# Mutating a two-helix minibinder against a CAAX protease-like protein

A methionine near the end of one target helix sits where both helices of a small binder converge, its flexible, greasy side chain touched from either side. It belongs to a CAAX prenyl protease 2/Lysostaphin resistance protein A-like domain-containing protein from Flavobacteriaceae.

The target sequence, possibly one domain of the protein: MLTNKDLLFISITTKPILWIEMIFVYTLFSVIPQEYIYRVFYFYRYKHFFKSSWKFNLVNALVFSLGHLMFNSPLVMLITFIGGYFFAHTYQKTKSMLWVSVEHIIYGGWLFTVGMGKMLGFPI

The starting 64-residue minibinder: MRRRRRRLRRLRVNIPIQYAYQRGIAREADDLPDDPPMSRRVKFLARINLPFQIFQARLAVEAD

The two are predicted to dock like this:
Amino acid sequence: MLTNKDLLFISITTKPILWIEMIFVYTLFSVIPQEYIYRVFYFYRYKHFFKSSWKFNLVNALVFSLGHLMFNSPLVMLITFIGGYFFAHTYQKTKSMLWVSVEHIIYGGWLFTVGMGKMLGFPI
Amino acid sequence: MRRRRRRLRRLRVNIPIQYAYQRGIAREADDLPDDPPMSRRVKFLARINLPFQIFQARLAVEAD
């Protein structure tokens, strides 16, 4: 039963479970902490200094992106800046950590999935 | 192999910088006069997020 062809299909079958586990860990250790700090806390502490919501969202996105300098990647800085602006916009409109966290999970989870694929040698 | 080793070396330099960024966030949280529970939550969440970011950065280098 375990020919080379069977091993290939076993690898493909087990990868969705690994991805689900990694998304769960990502949510608990990255999304929730980051959205509490950069949205809940930063809106509470700093939003009132800005008359313009979009200016605050730009500054908030920049600060969020700067928290990713360790990756040493202009692409990571760009993606986190773009995502950060939309997360700030969502939190501004909804005042809901839940909604913005779901948005963050979708956004970052897809990026994490692509990164995990390369790390594991997936043919993609 | 030389690209991967160079990136790992840069990561080692960047880890202390990320700790400094976390300490900056903790100082901002300590500057909250009105909400000590929020300050504690921010500091705790920053402390659990940092090791995960280091883990992600290592994974990104090794995938290269």
């Amino acid at each position: 039963m375990l020919t080379n062809k069977d091993l290939l299909f076993i690898s493909i079958t087990t990868k969705p479970i690994l991805w689900i586990e990694m998304i769960f860990v990502y949510t608990l250790f990255s999304v929730i902490p980051q959205e509490y700090i950069y949205r809940v806390f930063y809106f509470y502490r700093y939003k009132h200094f800005f008359k313009s919501s979009w200016k605050f969202n730009l500054v908030n996105a920049l600060v969020f992106s700067l928290g990713h300098l360790m990756f040493n990647s202009p692409l990571v800085m760009l993606i986190t800046f773009i995502g950060g602006y939309f997360f700030a916009h969502t939190y501004q409109k909804t005042k809901s950590m839940l909604w913005v966290s779901v948005e963050h999970i979708i956004y970052g989870g897809w990026l994490f999935t692509v990164g995990m694929g390369k790390m594991l040698g997936f043919p993609i | 192999m030389r690209r991967r080793r160079r990136r790992l070396r840069r990561l080692r330099v960047n880890i202390p910088i990320q700790y400094a960024y976390q300490r900056g966030i903790a100082r901002e949280a300590d500057d909250l006069p009105d909400d000590p529970p929020m300050s504690r939550r921010v500091k705790f969440l920053a402390r659990i997020n940092l090791p995960f970011q280091i883990f992600q950065a290592r994974l990104a280098v090794e995938a290269d």

All structures and effects on binding here come from a prediction model's assessment of the interface, not from measurement.

That methionine is M70, and the binder starts with L11, N14 and Q18 of helix 1 and I54 and A57 of helix 2 against it. Elsewhere, helix 2 lies along target F29, P33 and Y36, while the binder's connecting loop reaches target F41, Y44 and R45. Each candidate mutates the baseline, meaning the best binder so far.

## L11M/A63V

L11M/A63V is predicted to impair binding. On helix 1, L11 rests against target M70, whereas methionine only grazes target N72. At the end of helix 2, valine keeps alanine's contact with target K118 and adds M119. The lost M70 packing may outweigh that gain, and the starting design remains the baseline.

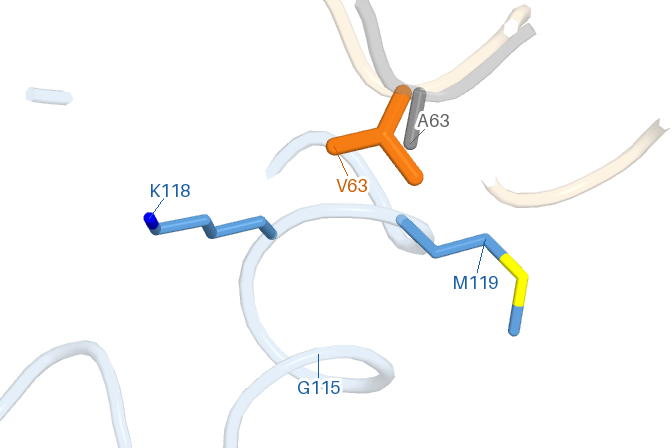
Binder A63V beside target G115, K118 and M119, with the old side chain gray, the new one orange and target residues blue. Only one of the repeated predictions is pictured each time, with dashes for its possible hydrogen bonds; only those that persist from model to model count as bonds in the text.

## F52V/A63E

With F52V/A63E, predicted affinity decreases sharply. The F52 ring on helix 2 spans target V25, Y26, F29 and S30, of which valine reaches only F29. Binder Q53 also loses its hydrogen bond to the target G67 backbone. E63 still touches target K118, so the shrunken hydrophobic contact looks like the larger problem.

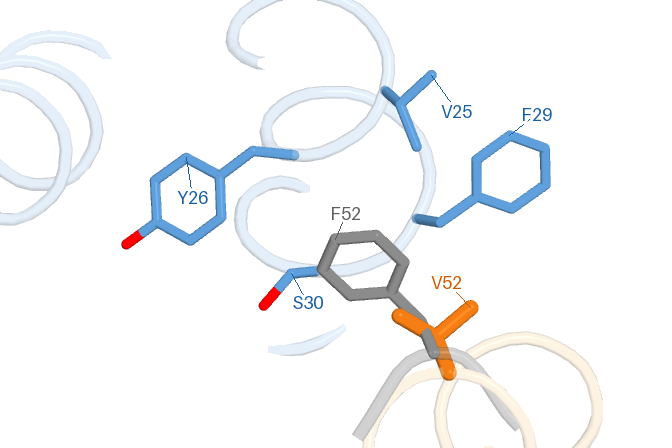
Binder F52V with target V25, Y26, F29 and S30.

## N49Q/I54E

N49Q/I54E leaves the modelled interaction about the same, and neither helix 2 mutation is kept. The longer Q49 gives up a hydrogen bond to the target F29 backbone but touches target Q34 as well as P33. E54 stays against target M70, perhaps using the nonpolar stem of its side chain.

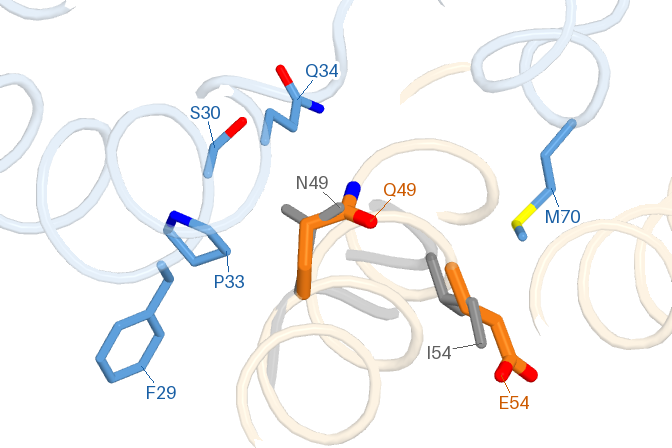
Binder N49Q/I54E with target F29, P33, Q34 and M70.

## Q18R/A63K

The predicted effect of Q18R/A63K is roughly neutral, so the baseline stands. On helix 1, arginine preserves contact with target M70 but drops glutamine's hydrogen bond to the target G67 backbone. K63 stays beside target K118 and bonds to the backbone of target P123. The loss and gain may offset each other.

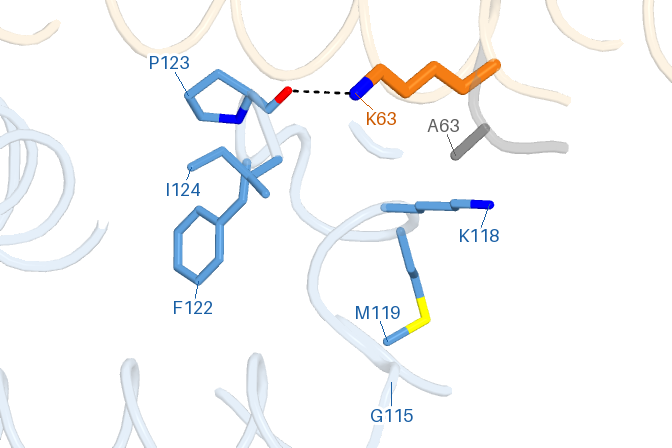
Binder A63K near target K118, M119 and P123.

## D31K/I54V

D31K/I54V is predicted to improve binding and becomes the baseline. At the end of helix 1, a salt bridge to target R45 gives way to two neighboring positive charges, normally an unfavorable trade. The smaller V54 still touches target M70.

Meanwhile, binder I25 shifts from target I37 to Y38, F41 and Y42, and binder E28 lets go of target Y42. That repacking might help, but the contacts offer no clear explanation, and neither mutation can take sole credit.

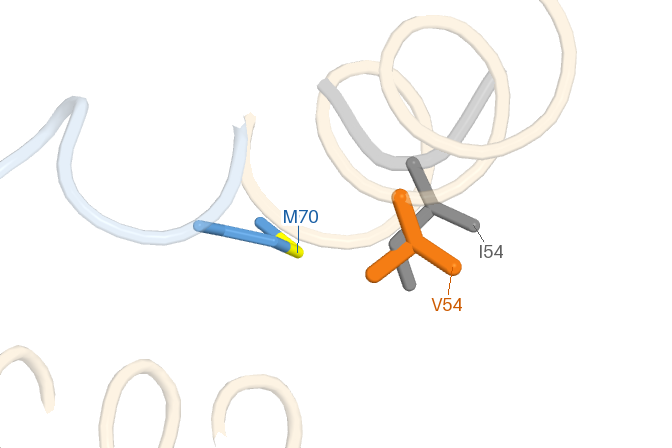
Binder I54V beside target M70.

## L11Q/A29D

The modelled interaction gets much weaker with L11Q/A29D. Both helix 1 positions turn polar: Q11 only skims target M70, and D29 loses alanine's contact with target F41. Binder L32 also comes away from F41. Both hydrophobic patches probably suffer, since neither offers much to an amide or an acid.

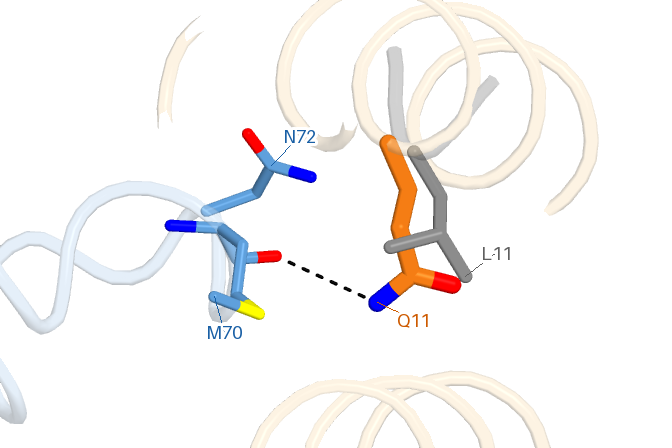
Binder L11Q with target M70 and N72.

## L11I/A29F

L11I/A29F has a strongly negative predicted effect. I11 and F29 retain their predecessors' partners, target M70 and F41 respectively, yet binder L32 again loses F41. Having now accompanied both an acid and a large ring at position 29, that loss suggests alanine's small size leaves room for the loop to pack.

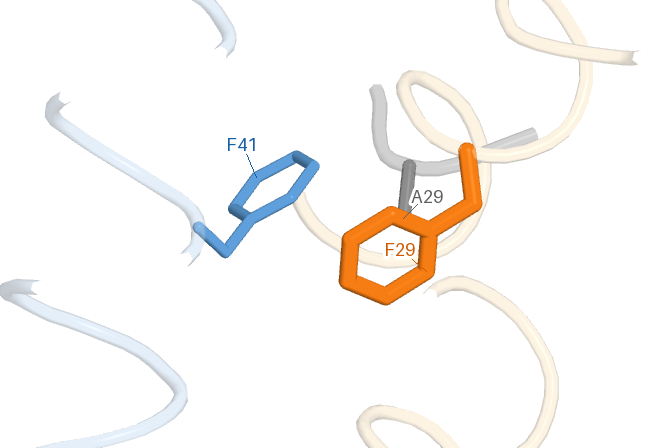
Binder A29F beside target F41.

## R10Q/Q22N

Predicted affinity hardly moves with R10Q/Q22N, and the pair is not carried forward. On helix 1, R10 lies against target N72, which glutamine only brushes here. Q22 has just a glancing contact with target I37 and Y38, so the shorter asparagine probably sacrifices little by having no steady partner.

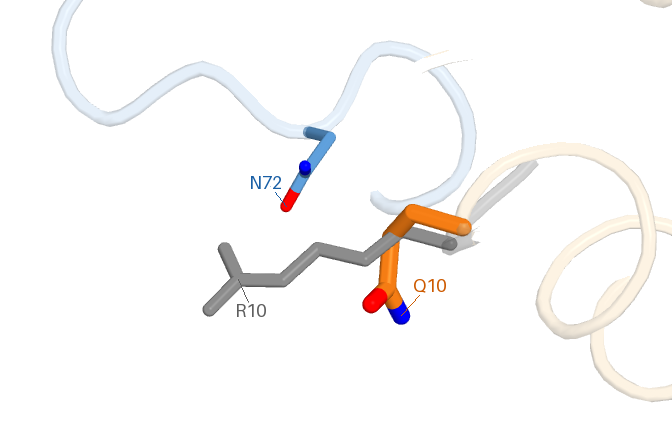
Binder R10Q beside target N72.

## Q53N/Q56F

Q53N/Q56F weakens the modelled interaction. N53 touches target M70 but lacks glutamine's hydrogen bond to the G67 backbone. A turn along helix 2, F56 trades target F71 and a backbone bond to L120 for packing against G121 and F122. Binder Q18 loses its own G67 bond too, suggesting that the new packing cannot replace these polar links.

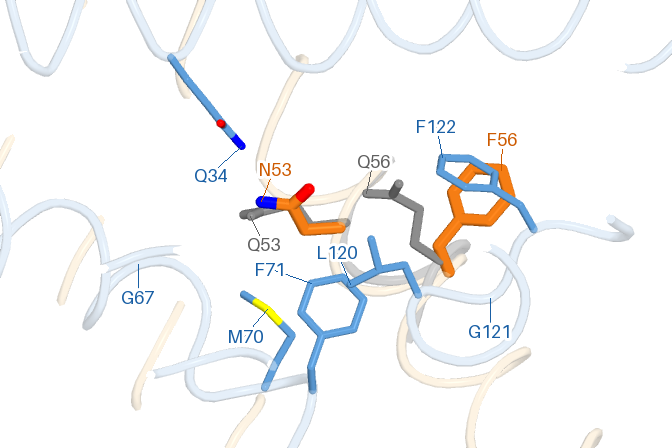
Binder Q53N/Q56F with target G67, M70, F71, L120, G121 and F122.

## V42S/Q53I

For V42S/Q53I, predicted affinity falls steeply. V42 on helix 2 nestles against target Y36 and F41, rings that the small, polar serine scarcely reaches. I53 touches target M70, but its hydrocarbon side chain cannot hydrogen-bond to target G67 as glutamine does. Either loss could contribute.

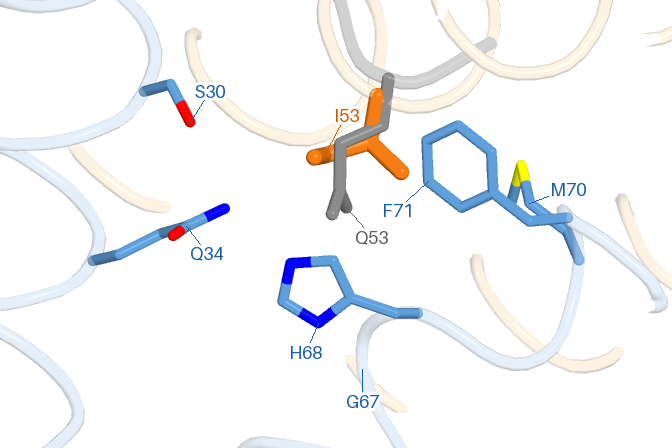
Binder Q53I with target Q34, G67, M70 and F71.

## R10Q/R41M

R10Q/R41M makes little difference to predicted binding, leaving the baseline in place. This time Q10 hydrogen-bonds to target N72, where arginine simply packs. On helix 2, M41 loses arginine's hydrogen bond to target Y36 but remains against that residue, hinting that the bond is dispensable.

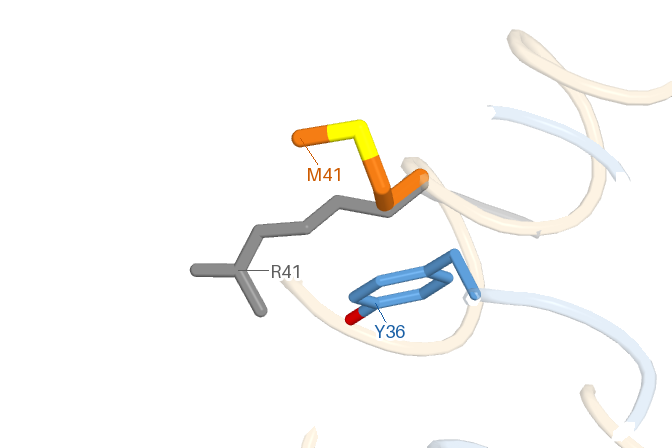
Binder R41M beside target Y36.

## A46L/N49K

The predicted effect of A46L/N49K is negative. In mid-helix 2, leucine turns alanine's faint contact with target I37 into real packing. K49 stays against target P33 and Q34 but loses the bond to the F29 backbone. N49Q loses that bond too in a neutral candidate, so lysine's charge or leucine's bulk may matter more.

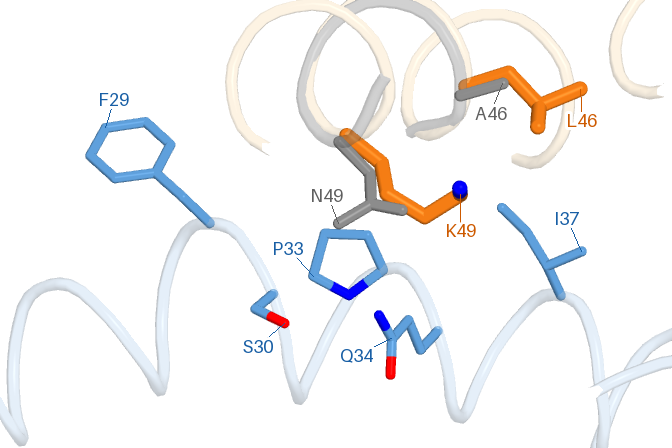
Binder A46L/N49K with target F29, P33, Q34 and I37.

## Y21F/V54I

Predicted affinity decreases with Y21F/V54I. Removing the hydroxyl from Y21 on helix 1 eliminates its hydrogen bond to the target V63 backbone, and the ring swaps target L66 for Y38 while staying on G67. Position 54 returns to isoleucine, still against target M70. The missing bond is a plausible cause, though the reversion may share the blame.

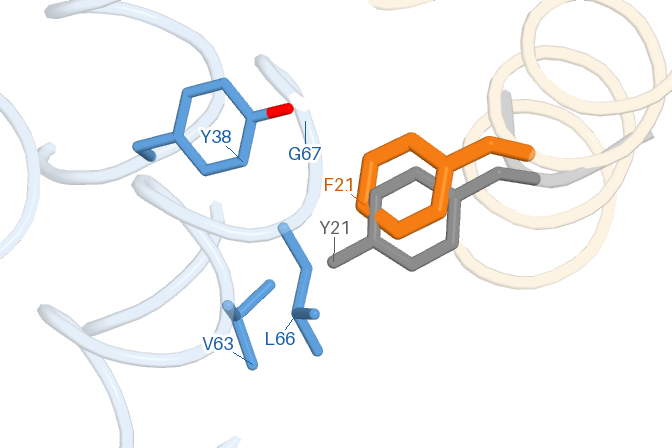
Binder Y21F with target Y38, V63, L66 and G67.

## Y21I/F52H

Y21I/F52H is predicted to impair binding. Isoleucine makes no lasting contact where tyrosine meets target V63, L66 and G67. H52 keeps target F29 and hydrogen-bonds to S30, but loses V25. A new polar bond apparently does not make up for what the two original rings provide.

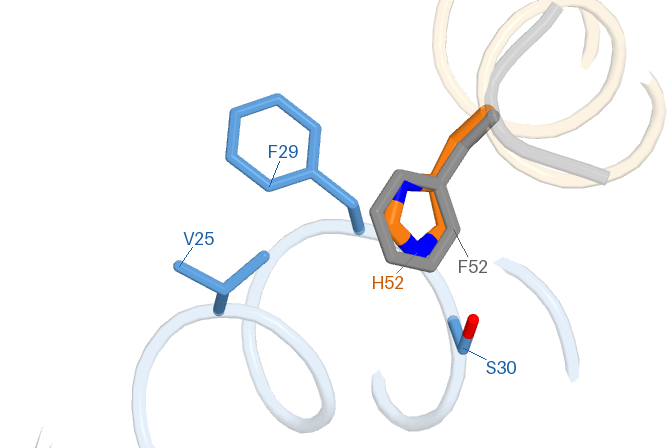
Binder F52H with target V25, F29 and S30.

## D35E/A57Q

D35E/A57Q makes the modelled interaction far weaker. In the loop, either acid lies against target Y44. On helix 2, A57 fits against target M70 and F71, whereas glutamine gains a bond to the M70 backbone but loses F71. Binder L11 also parts from M70, so the larger residue may be crowding this patch.

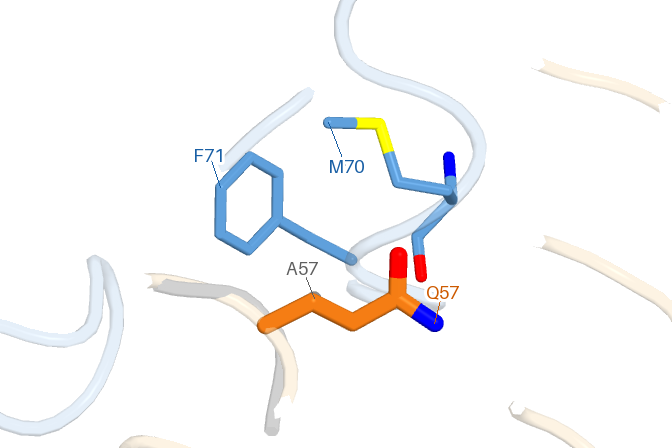
Binder A57Q beside target M70 and F71.

## Y21N/I25Q

A large drop in predicted affinity follows Y21N/I25Q. N21 holds none of tyrosine's contacts. One turn along helix 1, Q25 replaces packing against target Y38, F41 and Y42 with a hydrogen bond to Y38, and binder Q53 loses its bond to target G67. Stripping nonpolar surface from this face is probably costly.

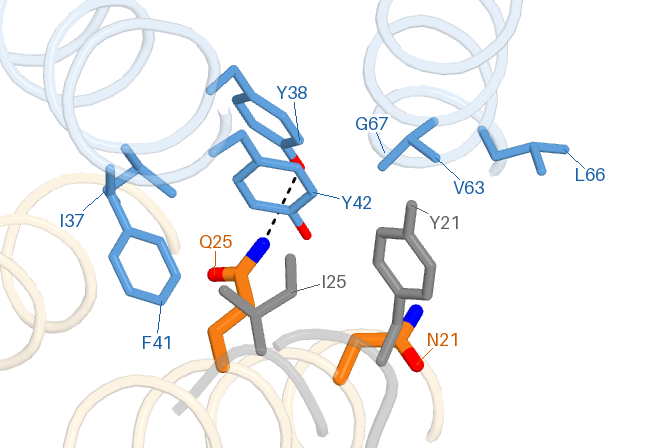
Binder Y21N/I25Q with target Y38, F41, Y42, V63, L66 and G67.

## I25L/Q53E

The modelled interaction gets weaker with I25L/Q53E. Of isoleucine's aromatic partners, leucine keeps only target Y38. E53 bonds to target Q34 instead of the G67 backbone. Charged glutamate cannot donate a hydrogen bond as glutamine can, which may explain the switch and some of the decline.

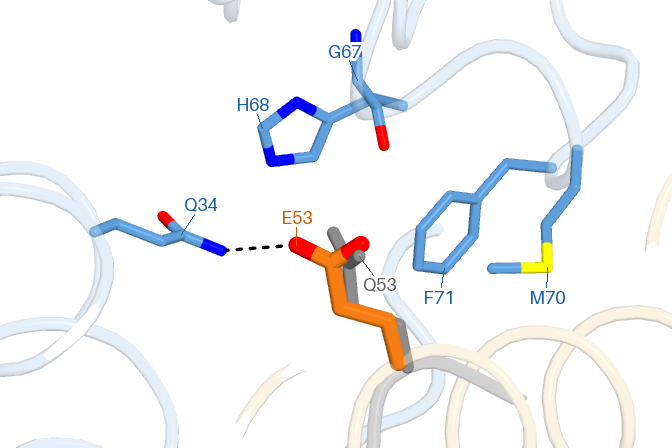
Binder Q53E with target Q34, G67 and H68.

## Y21F/K31E

Y21F/K31E has a negative predicted effect. E31 replaces the like-charge pairing with a salt bridge to target R45, while F21 keeps target G67 but loses L66 and the V63 backbone bond. Both candidates carrying Y21F fall behind, which points toward the hydroxyl, although each also alters a position changed in D31K/I54V.

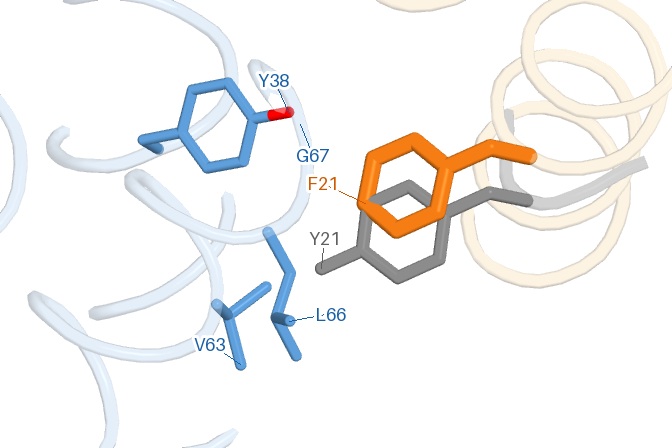
Binder Y21F among target Y38, V63, L66 and G67.

## R10Q/A60I

Predicted affinity increases with R10Q/A60I, and both mutations are kept. Q10 again replaces packing against target N72 with a hydrogen bond. Late in helix 2, A60 touches target M119, whereas isoleucine reaches target F71, a natural partner for a branched hydrocarbon. Since the other R10Q candidates are neutral, A60I is the likelier contributor, though it is never tested alone.

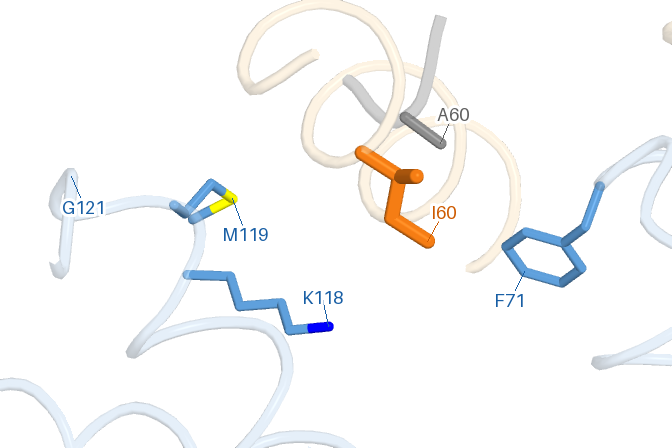
Binder A60I with target F71, K118, M119 and G121.

## R10Q/D31K/I54V/A60I and what the target wants

The best design overall carries R10Q/D31K/I54V/A60I. It is predicted to bind better than the start, and its interface is modelled with confidence.

Its sequence: MRRRRRRLRQLRVNIPIQYAYQRGIAREADKLPDDPPMSRRVKFLARINLPFQVFQARLIVEAD

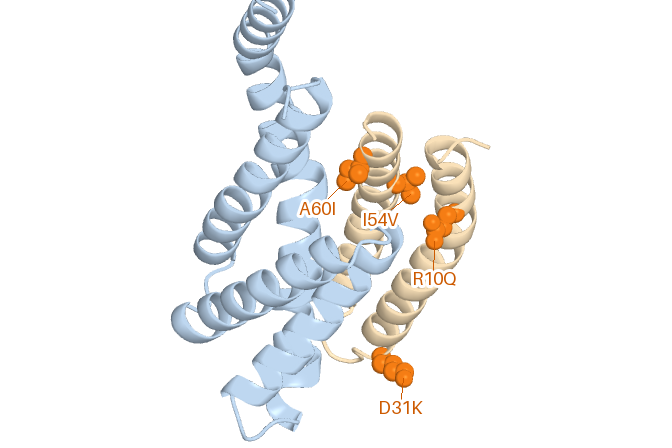
The final complex, with the target pale blue, the binder pale orange and the side chains of R10Q/D31K/I54V/A60I as orange spheres.

The predictions favor closely fitted hydrophobic cover for target M70 and F71, supplied by binder L11, V54, a small A57 and a larger I60. They also favor binder F52 across the target's V25 to S30 stretch, I25 against target Y38, and compact, nonpolar A29 and V42 against target F41. Because the mutations come in pairs, these individual preferences remain inferences.

Among polar contacts, the predictions favor binder Y21 and Q53, whose hydroxyl and amide reach the target backbone at V63 and G67. Binder positions 10, 22 and 41 look more forgiving, and a salt bridge from position 31 to target R45 appears unnecessary.

The changes to avoid, by these predictions, are enlarging binder A29 or A57, replacing Y21, F52 or Q53, and making L11, I25 or V42 polar. An added hydrogen bond or salt bridge is not expected to rescue a design that gives up that fit.